The target is a DUF2591 domain-containing protein from Gammaproteobacteria.

Target sequence: MAYELMIWKDEGITLEDWLEAVDKCELTKPDTAGIELRNPSNGEKVSIQGAHGDVAVKFTEKGFLGLLNKTSWHTSFFFRHSYGAFVYTDSLELPENPVRIAAVKLAKLLDAKIIGEEDEEYHW

Starting binder: METVRLTLKVGGFEVRAEIPKDKGSFYKALQLFEDAVAELSSRRLSADEIASAEAQLEALRERYLGQ

Predicted starting complex, target first:
């Protein structure tokens, strides 16, 4: 099972405040994509909607001296009723990691902390 | 960008998703697949179909998220 980090506030974070913070953060946007399953035998389809609190982070692949940069959006945060969650990876140890930068900005906007599953506080 | 194709087959339905090769994207895909299994369970899936779906989810979780 993947280890999760949380953007956490004792009084809780509302989905509205979460989405407002996401909107104010230039590195993040809502990621509401769902999936569609199809029965090839009869053409029947079932749609599964994405969660409204899912968030993608902007990754920039820099070209030479910043020329011909390429960007992509990667799902990185998930809203869990009263807090935002994201997956710990070793790459988060790098200060330039865009998920780390986004987590710090979201936490600041929400006046929240970044904590681990054992309540250990991250001071990035 | 490096991507991975994931497949889920449940009760005659199937989906193939192409996602970025990173843990956040795998996590979202697995959440969507779990929701799909739950939705299709209400269509009176057989015990064998349910067991197959759960085995697929567990295999994907182990392979891409580890435990």
């Amino acid at each position: 099972m993947a280890y999760e980090l949380m953007i956490w506030k004792d009084e809780g974070i509302t989905l509205e405040d979460w989405l407002e913070a996401v909107d104010k953060c230039e590195l993040t946007k809502p990621d509401t994509a769902g999936i569609e399953l199809r029965n090839p035998s009869n053409g029947e389809k079932v749609s599964i909607q994405g969660a409204h609190g899912d968030v993608a982070v902007k990754f920039t692949e820099k070209g030479f001296l910043g020329l011909l940069n390429k960007t992509s959006w990667h799902t990185s945060f998930f809203f869990r009723h009263s807090y935002g969650a994201f997956v710990y990876t070793d790459s988060l140890e790098l200060p330039e990691n865009p998920v780390r930068i986004a987590a710090v900005k979201l936490a600041k906007l929400l006046d929240a902390k970044i904590i681990g599953e054992e309540d250990e506080e991250y001071h990035w | 960008m490096e991507t991975v194709r994931l497949t889920l087959k449940v009760g005659g339905f199937e989906v193939r998703a192409e996602i970025p090769k990173d843990k956040g994207s795998f996590y979202k895909a697995l959440q969507l697949f779990e929701d799909a299994v739950a939705e299709l369970s209400s269509r009176r899936l057989s015990a064998d179909e349910i067991a197959s779906a759960e085995a697929q989810l567990e295999a994907l979780r182990e392979r891409y998220l580890g435990q």

All structures and binding effects here are computed predictions, not measurements.

## Design 1

Is a binder with lysine in place of Glu14 and valine in place of Glu39 an improvement or a regression over the start?

Result: A large predicted regression, with no reliable placement on the target. Binder Glu14 originally pairs backbones with target Arg38, where lysine may bring charge repulsion. The start remains the current lead, and only improvements carry forward.

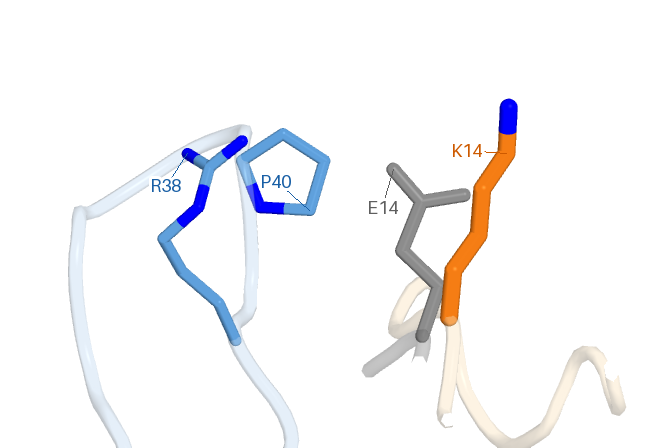
Lysine (orange) in place of binder Glu14 (gray), with target Arg38 and Pro40 (blue). The close-ups each come from a single predicted structure, whose polar contacts are dashed; the description keeps to bonds found in a majority of the models.

## Design 2

Would the binder bind better or worse with glutamine in place of Glu14 and tryptophan in place of Arg43?

Result: Much worse, by prediction. Glutamine keeps the backbone hydrogen bond to target Arg38, but tryptophan only grazes target Glu44, arginine's salt-bridge partner. Lost charges or added bulk may be responsible.

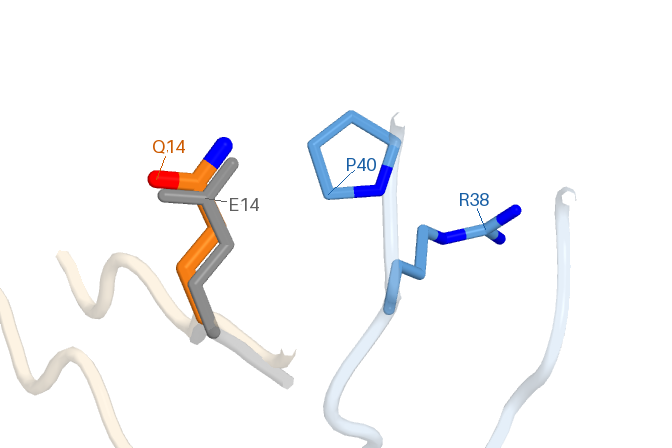
Glutamine in place of Glu14, with target Arg38 and Pro40.

## Design 3

Do serine in place of Glu14 and valine in place of Ala36 make the binder stickier?

Result: No, it is predicted to be far less sticky, and its position is uncertain. Binder Ala36 fits against target Leu37 and Ile48, where branched valine may lack room.

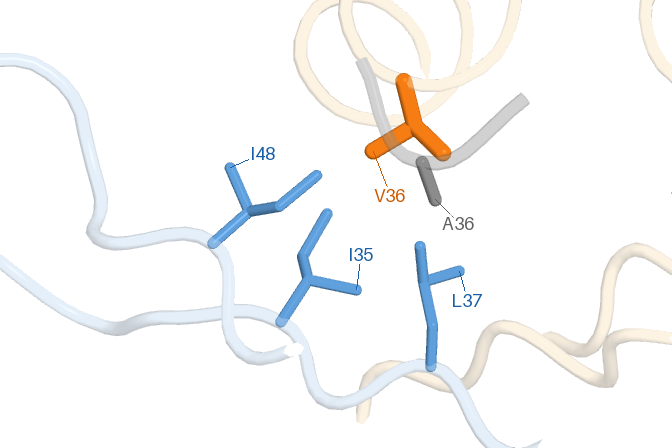
Valine in place of Ala36, with target Ile35, Leu37 and Ile48.

## Design 4

Does binding improve or regress with glutamine in place of Glu14, leucine in place of Val15, and alanine in place of both Asp35 and Arg43?

Result: A predicted regression. The binder's second strand loses contact with target Glu36 and Pro40, suggesting a looser fit. Binder Arg44 takes over the salt bridge to target Glu44, perhaps softening the loss.

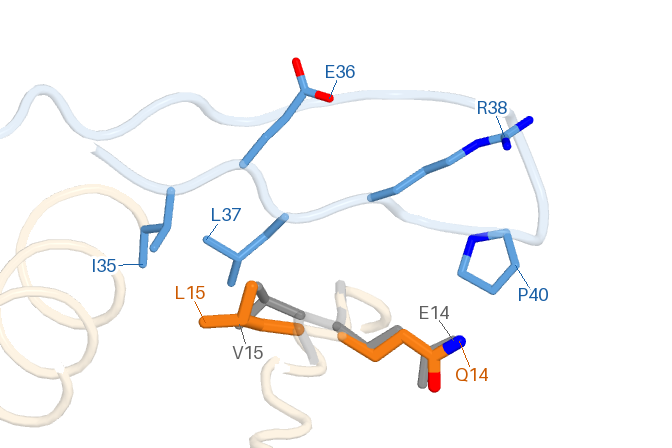
Leucine and glutamine in place of Val15 and Glu14, with target Ile35 through Arg38.

## Design 5

Would binding be better or worse with glutamine in place of Gly11 and isoleucine in place of Gly24?

Result: Far worse in the model, with no dependable complex. Binder Gly11, in a loop, skims target Asn39, and binder Gly24, in the first helix, skims target Thr75 and Phe78. Side chains may crowd these spots.

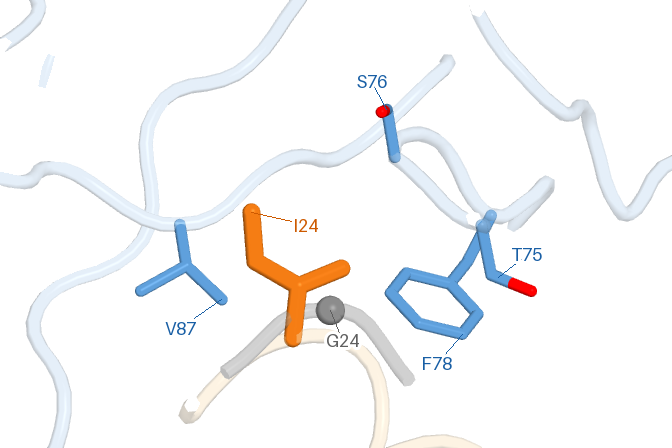
Isoleucine in place of Gly24, with target Thr75 and Phe78.

## Design 6

Do threonine in place of Asp22 and methionine in place of Tyr27 make the binder stickier?

Result: Yes, stickier by prediction, so this becomes the current lead. Hydrogen bonds to target His74 and Glu4 disappear, but threonine still touches target His74, and flexible, nonpolar methionine rests on target Phe78 and Val87. Binder Gln31 newly reaches target Phe78 and hydrogen-bonds to target Arg80, which may help.

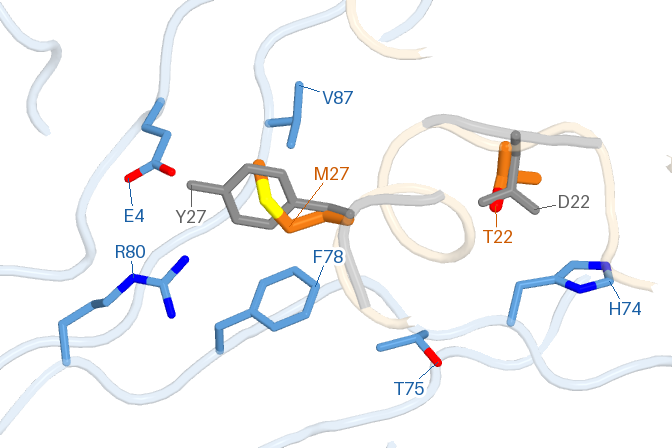
Methionine and threonine in place of Tyr27 and Asp22, with target His74, Phe78 and Val87.

## Design 7

Does binding improve or regress with leucine in place of Phe13, arginine in place of Glu14, and glutamate in place of both Lys28 and Asp35?

Result: A steep predicted regression, leaving the placement unresolved. Binder Lys28 forms salt bridges with target Asp31 and Asp54, which would probably repel glutamate.

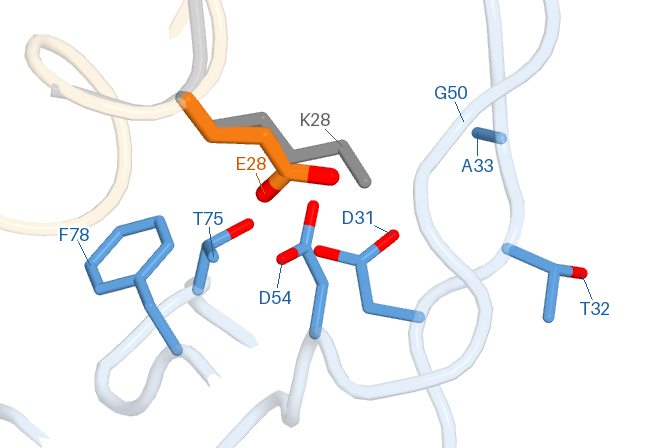
Glutamate in place of Lys28, with target Asp31 and Asp54.

## Design 8

Would binding be better or worse with tyrosine in place of Phe13, isoleucine in place of Ala29, arginine in place of Gln31 and aspartate in place of Gly66?

Result: Better, as modelled, and all four carry forward. Tyrosine keeps the ring's packing and adds a hydrogen bond to target Glu44, although binder Arg43 loses its salt bridge there. Arginine pairs with target Asp54 despite the like charge of target Arg80 nearby. Aspartate hydrogen-bonds to target Met1's backbone, and isoleucine brushes target Ile35. No single change can take the credit.

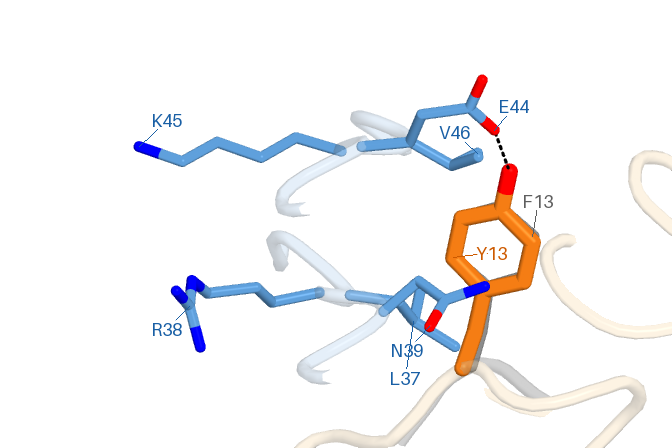
Tyrosine in place of Phe13, with target Leu37, Glu44 and Val46.

## Design 9

Do aspartate in place of Lys21 and alanine in place of Asp48 make the binder stickier?

Result: No, predicted stickiness is about equal, and the current lead stays. Neither position steadily touches the target, before or after.

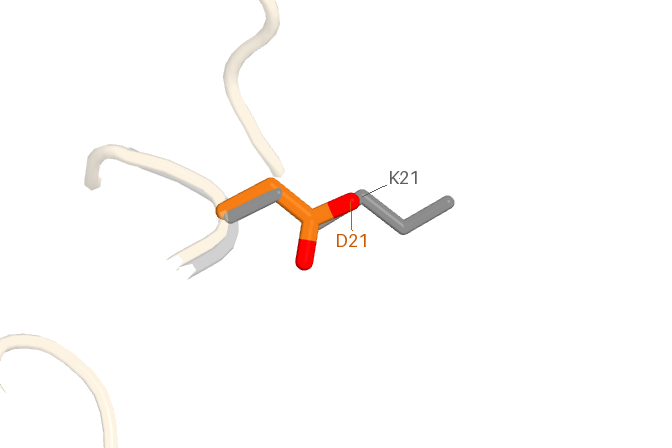
Aspartate in place of binder Lys21.

## Design 10

Is a binder with tyrosine in place of Gly12 and aspartate in place of Glu14 an improvement or a regression?

Result: A computed regression. Tyrosine gains no firm contact, while the shorter aspartate keeps the backbone bond to target Arg38 but loses target Pro40. Neighboring contacts with target Glu36 and Lys45 also vanish, suggesting a less snug strand.

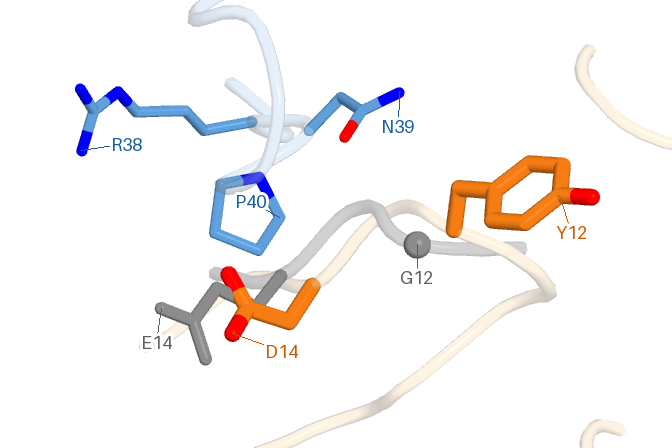
Tyrosine and aspartate in place of Gly12 and Glu14, with target Arg38 through Pro40.

## Design 11

Would binding be better or worse with glutamine in place of binder Met1 and valine in place of Ile19?

Result: Better in the prediction, making this the current lead. Glutamine keeps contact with target His74 but loses target Ser72, and binder position 19 has no steady target contact either way. The contacts do not explain the gain.

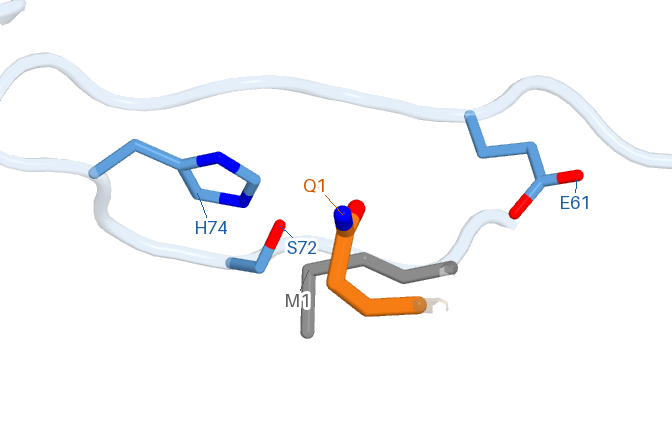
Glutamine in place of binder Met1, with target Glu61, Ser72 and His74.

## Design 12

Does isoleucine in place of both Gln1 and Met27 make the binder stickier?

Result: No, it is expected to be about equally sticky, and neither change is kept. Binder Ile1 gains a backbone hydrogen bond to target Glu61, while binder Ile27 loses target Val87. Gains and losses may cancel.

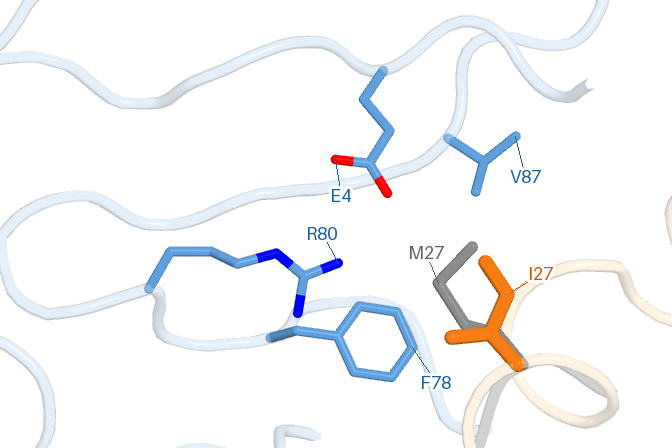
Isoleucine in place of Met27, with target Phe78 and Val87.

## Design 13

Does binding improve or regress with leucine in place of Tyr13, tryptophan in place of Ile29, serine in place of Arg31 and methionine in place of Asp35?

Result: A large modelled regression. Leucine cannot hydrogen-bond to target Glu44, and serine gives up the salt bridge to target Asp54. Methionine's new contact with target Ile48 apparently cannot compensate.

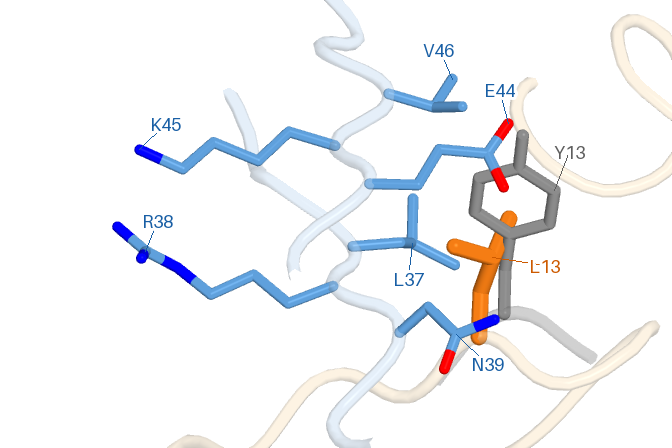
Leucine in place of Tyr13, with target Leu37, Glu44 and Val46.

## Design 14

Would binding be better or worse with tyrosine in place of both Lys28 and Asp35, lysine in place of Ile29, and leucine in place of Phe33?

Result: Much worse, as computed, with no trustworthy arrangement. One likely cost is losing binder Lys28's salt bridges and its hydrogen bonds to the target backbone at Asp31 and Ala33.

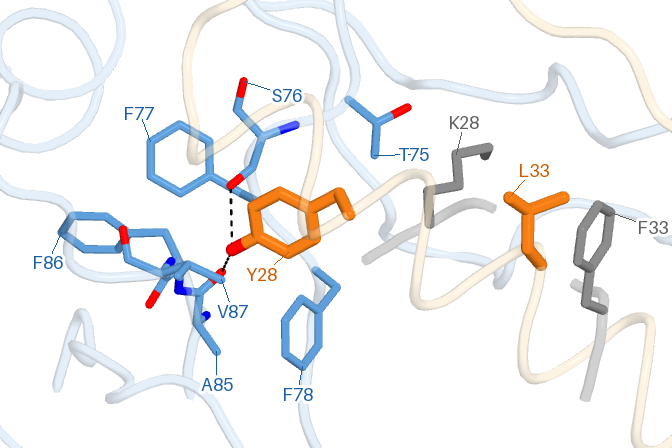
Tyrosine and leucine in place of Lys28 and Phe33, with target Thr75, Phe78 and Val87.

## Design 15

Is the binder stickier with arginine in place of Glu14, glutamine in place of Leu40, and serine in place of both Ala36 and Asp66?

Result: No, far less sticky by prediction, and its placement is unclear. Binder positions 36 and 40 face nonpolar target Leu37, Val46 and Ile48, which may suit polar replacements poorly.

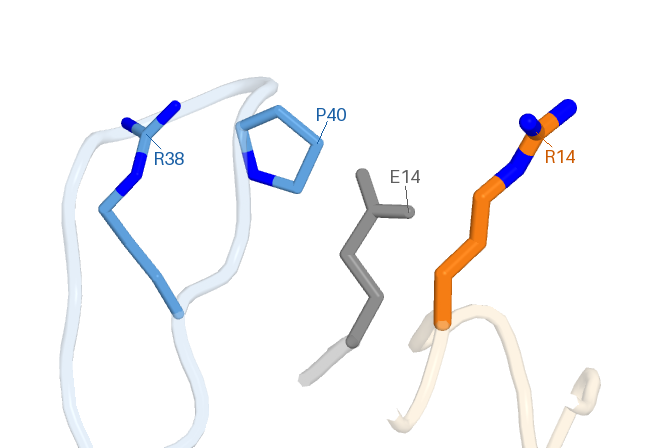
Arginine in place of Glu14, with target Arg38 and Pro40.

## Design 16

Is a binder with isoleucine in place of Leu32 and asparagine in place of Phe33 an improvement or a regression?

Result: A major predicted regression, without a convincing complex. Both original residues press against target Ile35, and altered branching or a polar amide could spoil that hydrophobic fit.

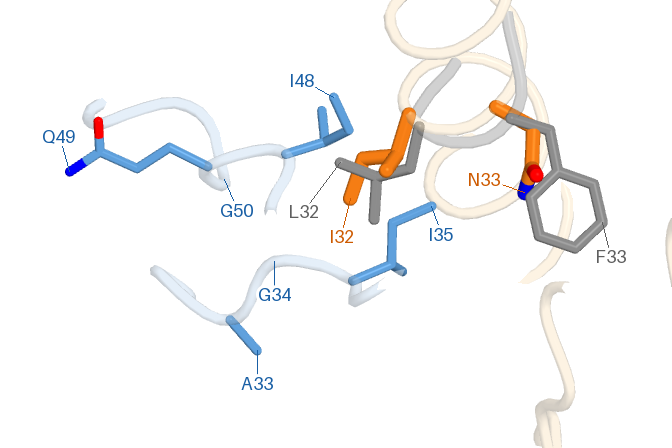
Isoleucine and asparagine in place of Leu32 and Phe33, with target Gly34 and Ile35.

## Design 17

Would binding be better or worse with isoleucine in place of Lys28 and asparagine in place of Ala36?

Result: Far worse in the model, which cannot place the binder reliably. Both changes seem mismatched, removing a positive charge beside target Asp31 and Asp54 and adding polar bulk beside target Leu37 and Ile48.

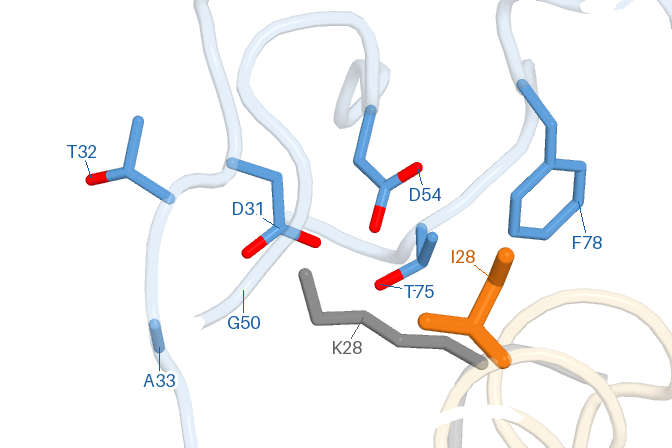
Isoleucine in place of Lys28, with target Asp31 and Asp54.

## Design 18

Is the binder stickier with isoleucine in place of Leu8, glutamate in place of Met27, and lysine in place of both Leu32 and Glu39?

Result: No, predicted stickiness falls sharply, and no clear binding position emerges. Binder Met27 and Leu32 cover target Phe78, Val87 and Ile35, where burying charges is probably costly.

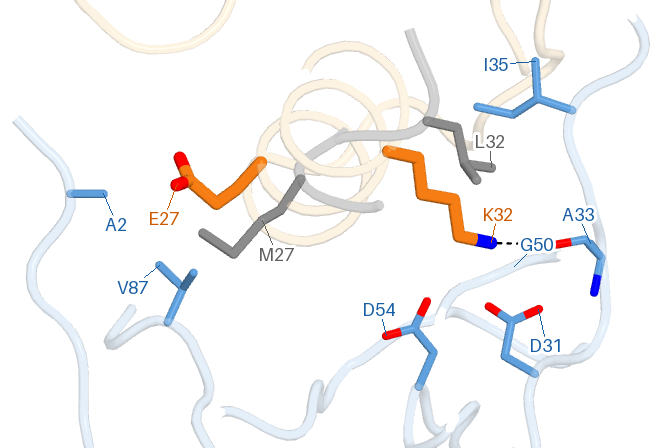
Glutamate and lysine in place of Met27 and Leu32, with target Ile35 and Val87.

## What the predictions favor

The best overall is design 11, which also carries the changes from designs 6 and 8 and is predicted to bind far better than the start.

Final binder: QETVRLTLKVGGYEVRAEVPKTKGSFMKILRLFEDAVAELSSRRLSADEIASAEAQLEALRERYLDQ

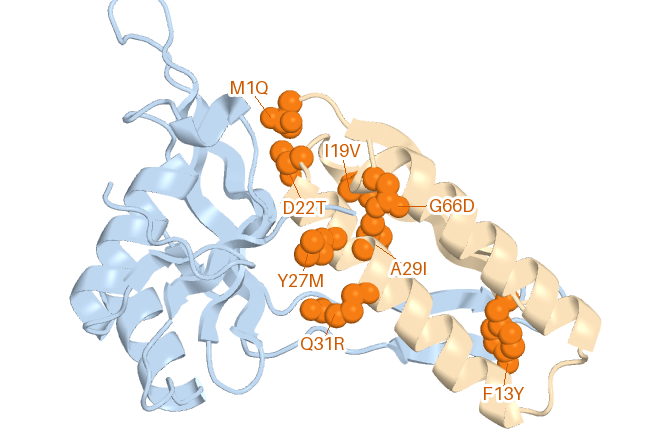
The final complex, with the target pale blue, the binder pale orange and changed side chains as orange spheres.

On the binder's second strand, the predictions favor an aromatic ring at position 13, with tyrosine able to hydrogen-bond to target Glu44. Beside it, binder Glu14 pairs backbones with target Arg38, and binder Val15 meets target Ile35 and Leu37.

On the binder's first helix, they favor positive Lys28 and Arg31 facing the acidic patch of target Asp31 and Asp54. Around these belong nonpolar binder residues: Met27 against target Phe78 and Val87, Leu32 and Phe33 against target Ile35, and small Ala36 against target Leu37 and Ile48.

The predictions discourage replacing binder Glu14, Lys28 or Ala36, or putting polar groups on the helix's hydrophobic contacts. Because every design combines changes, each preference remains an inference.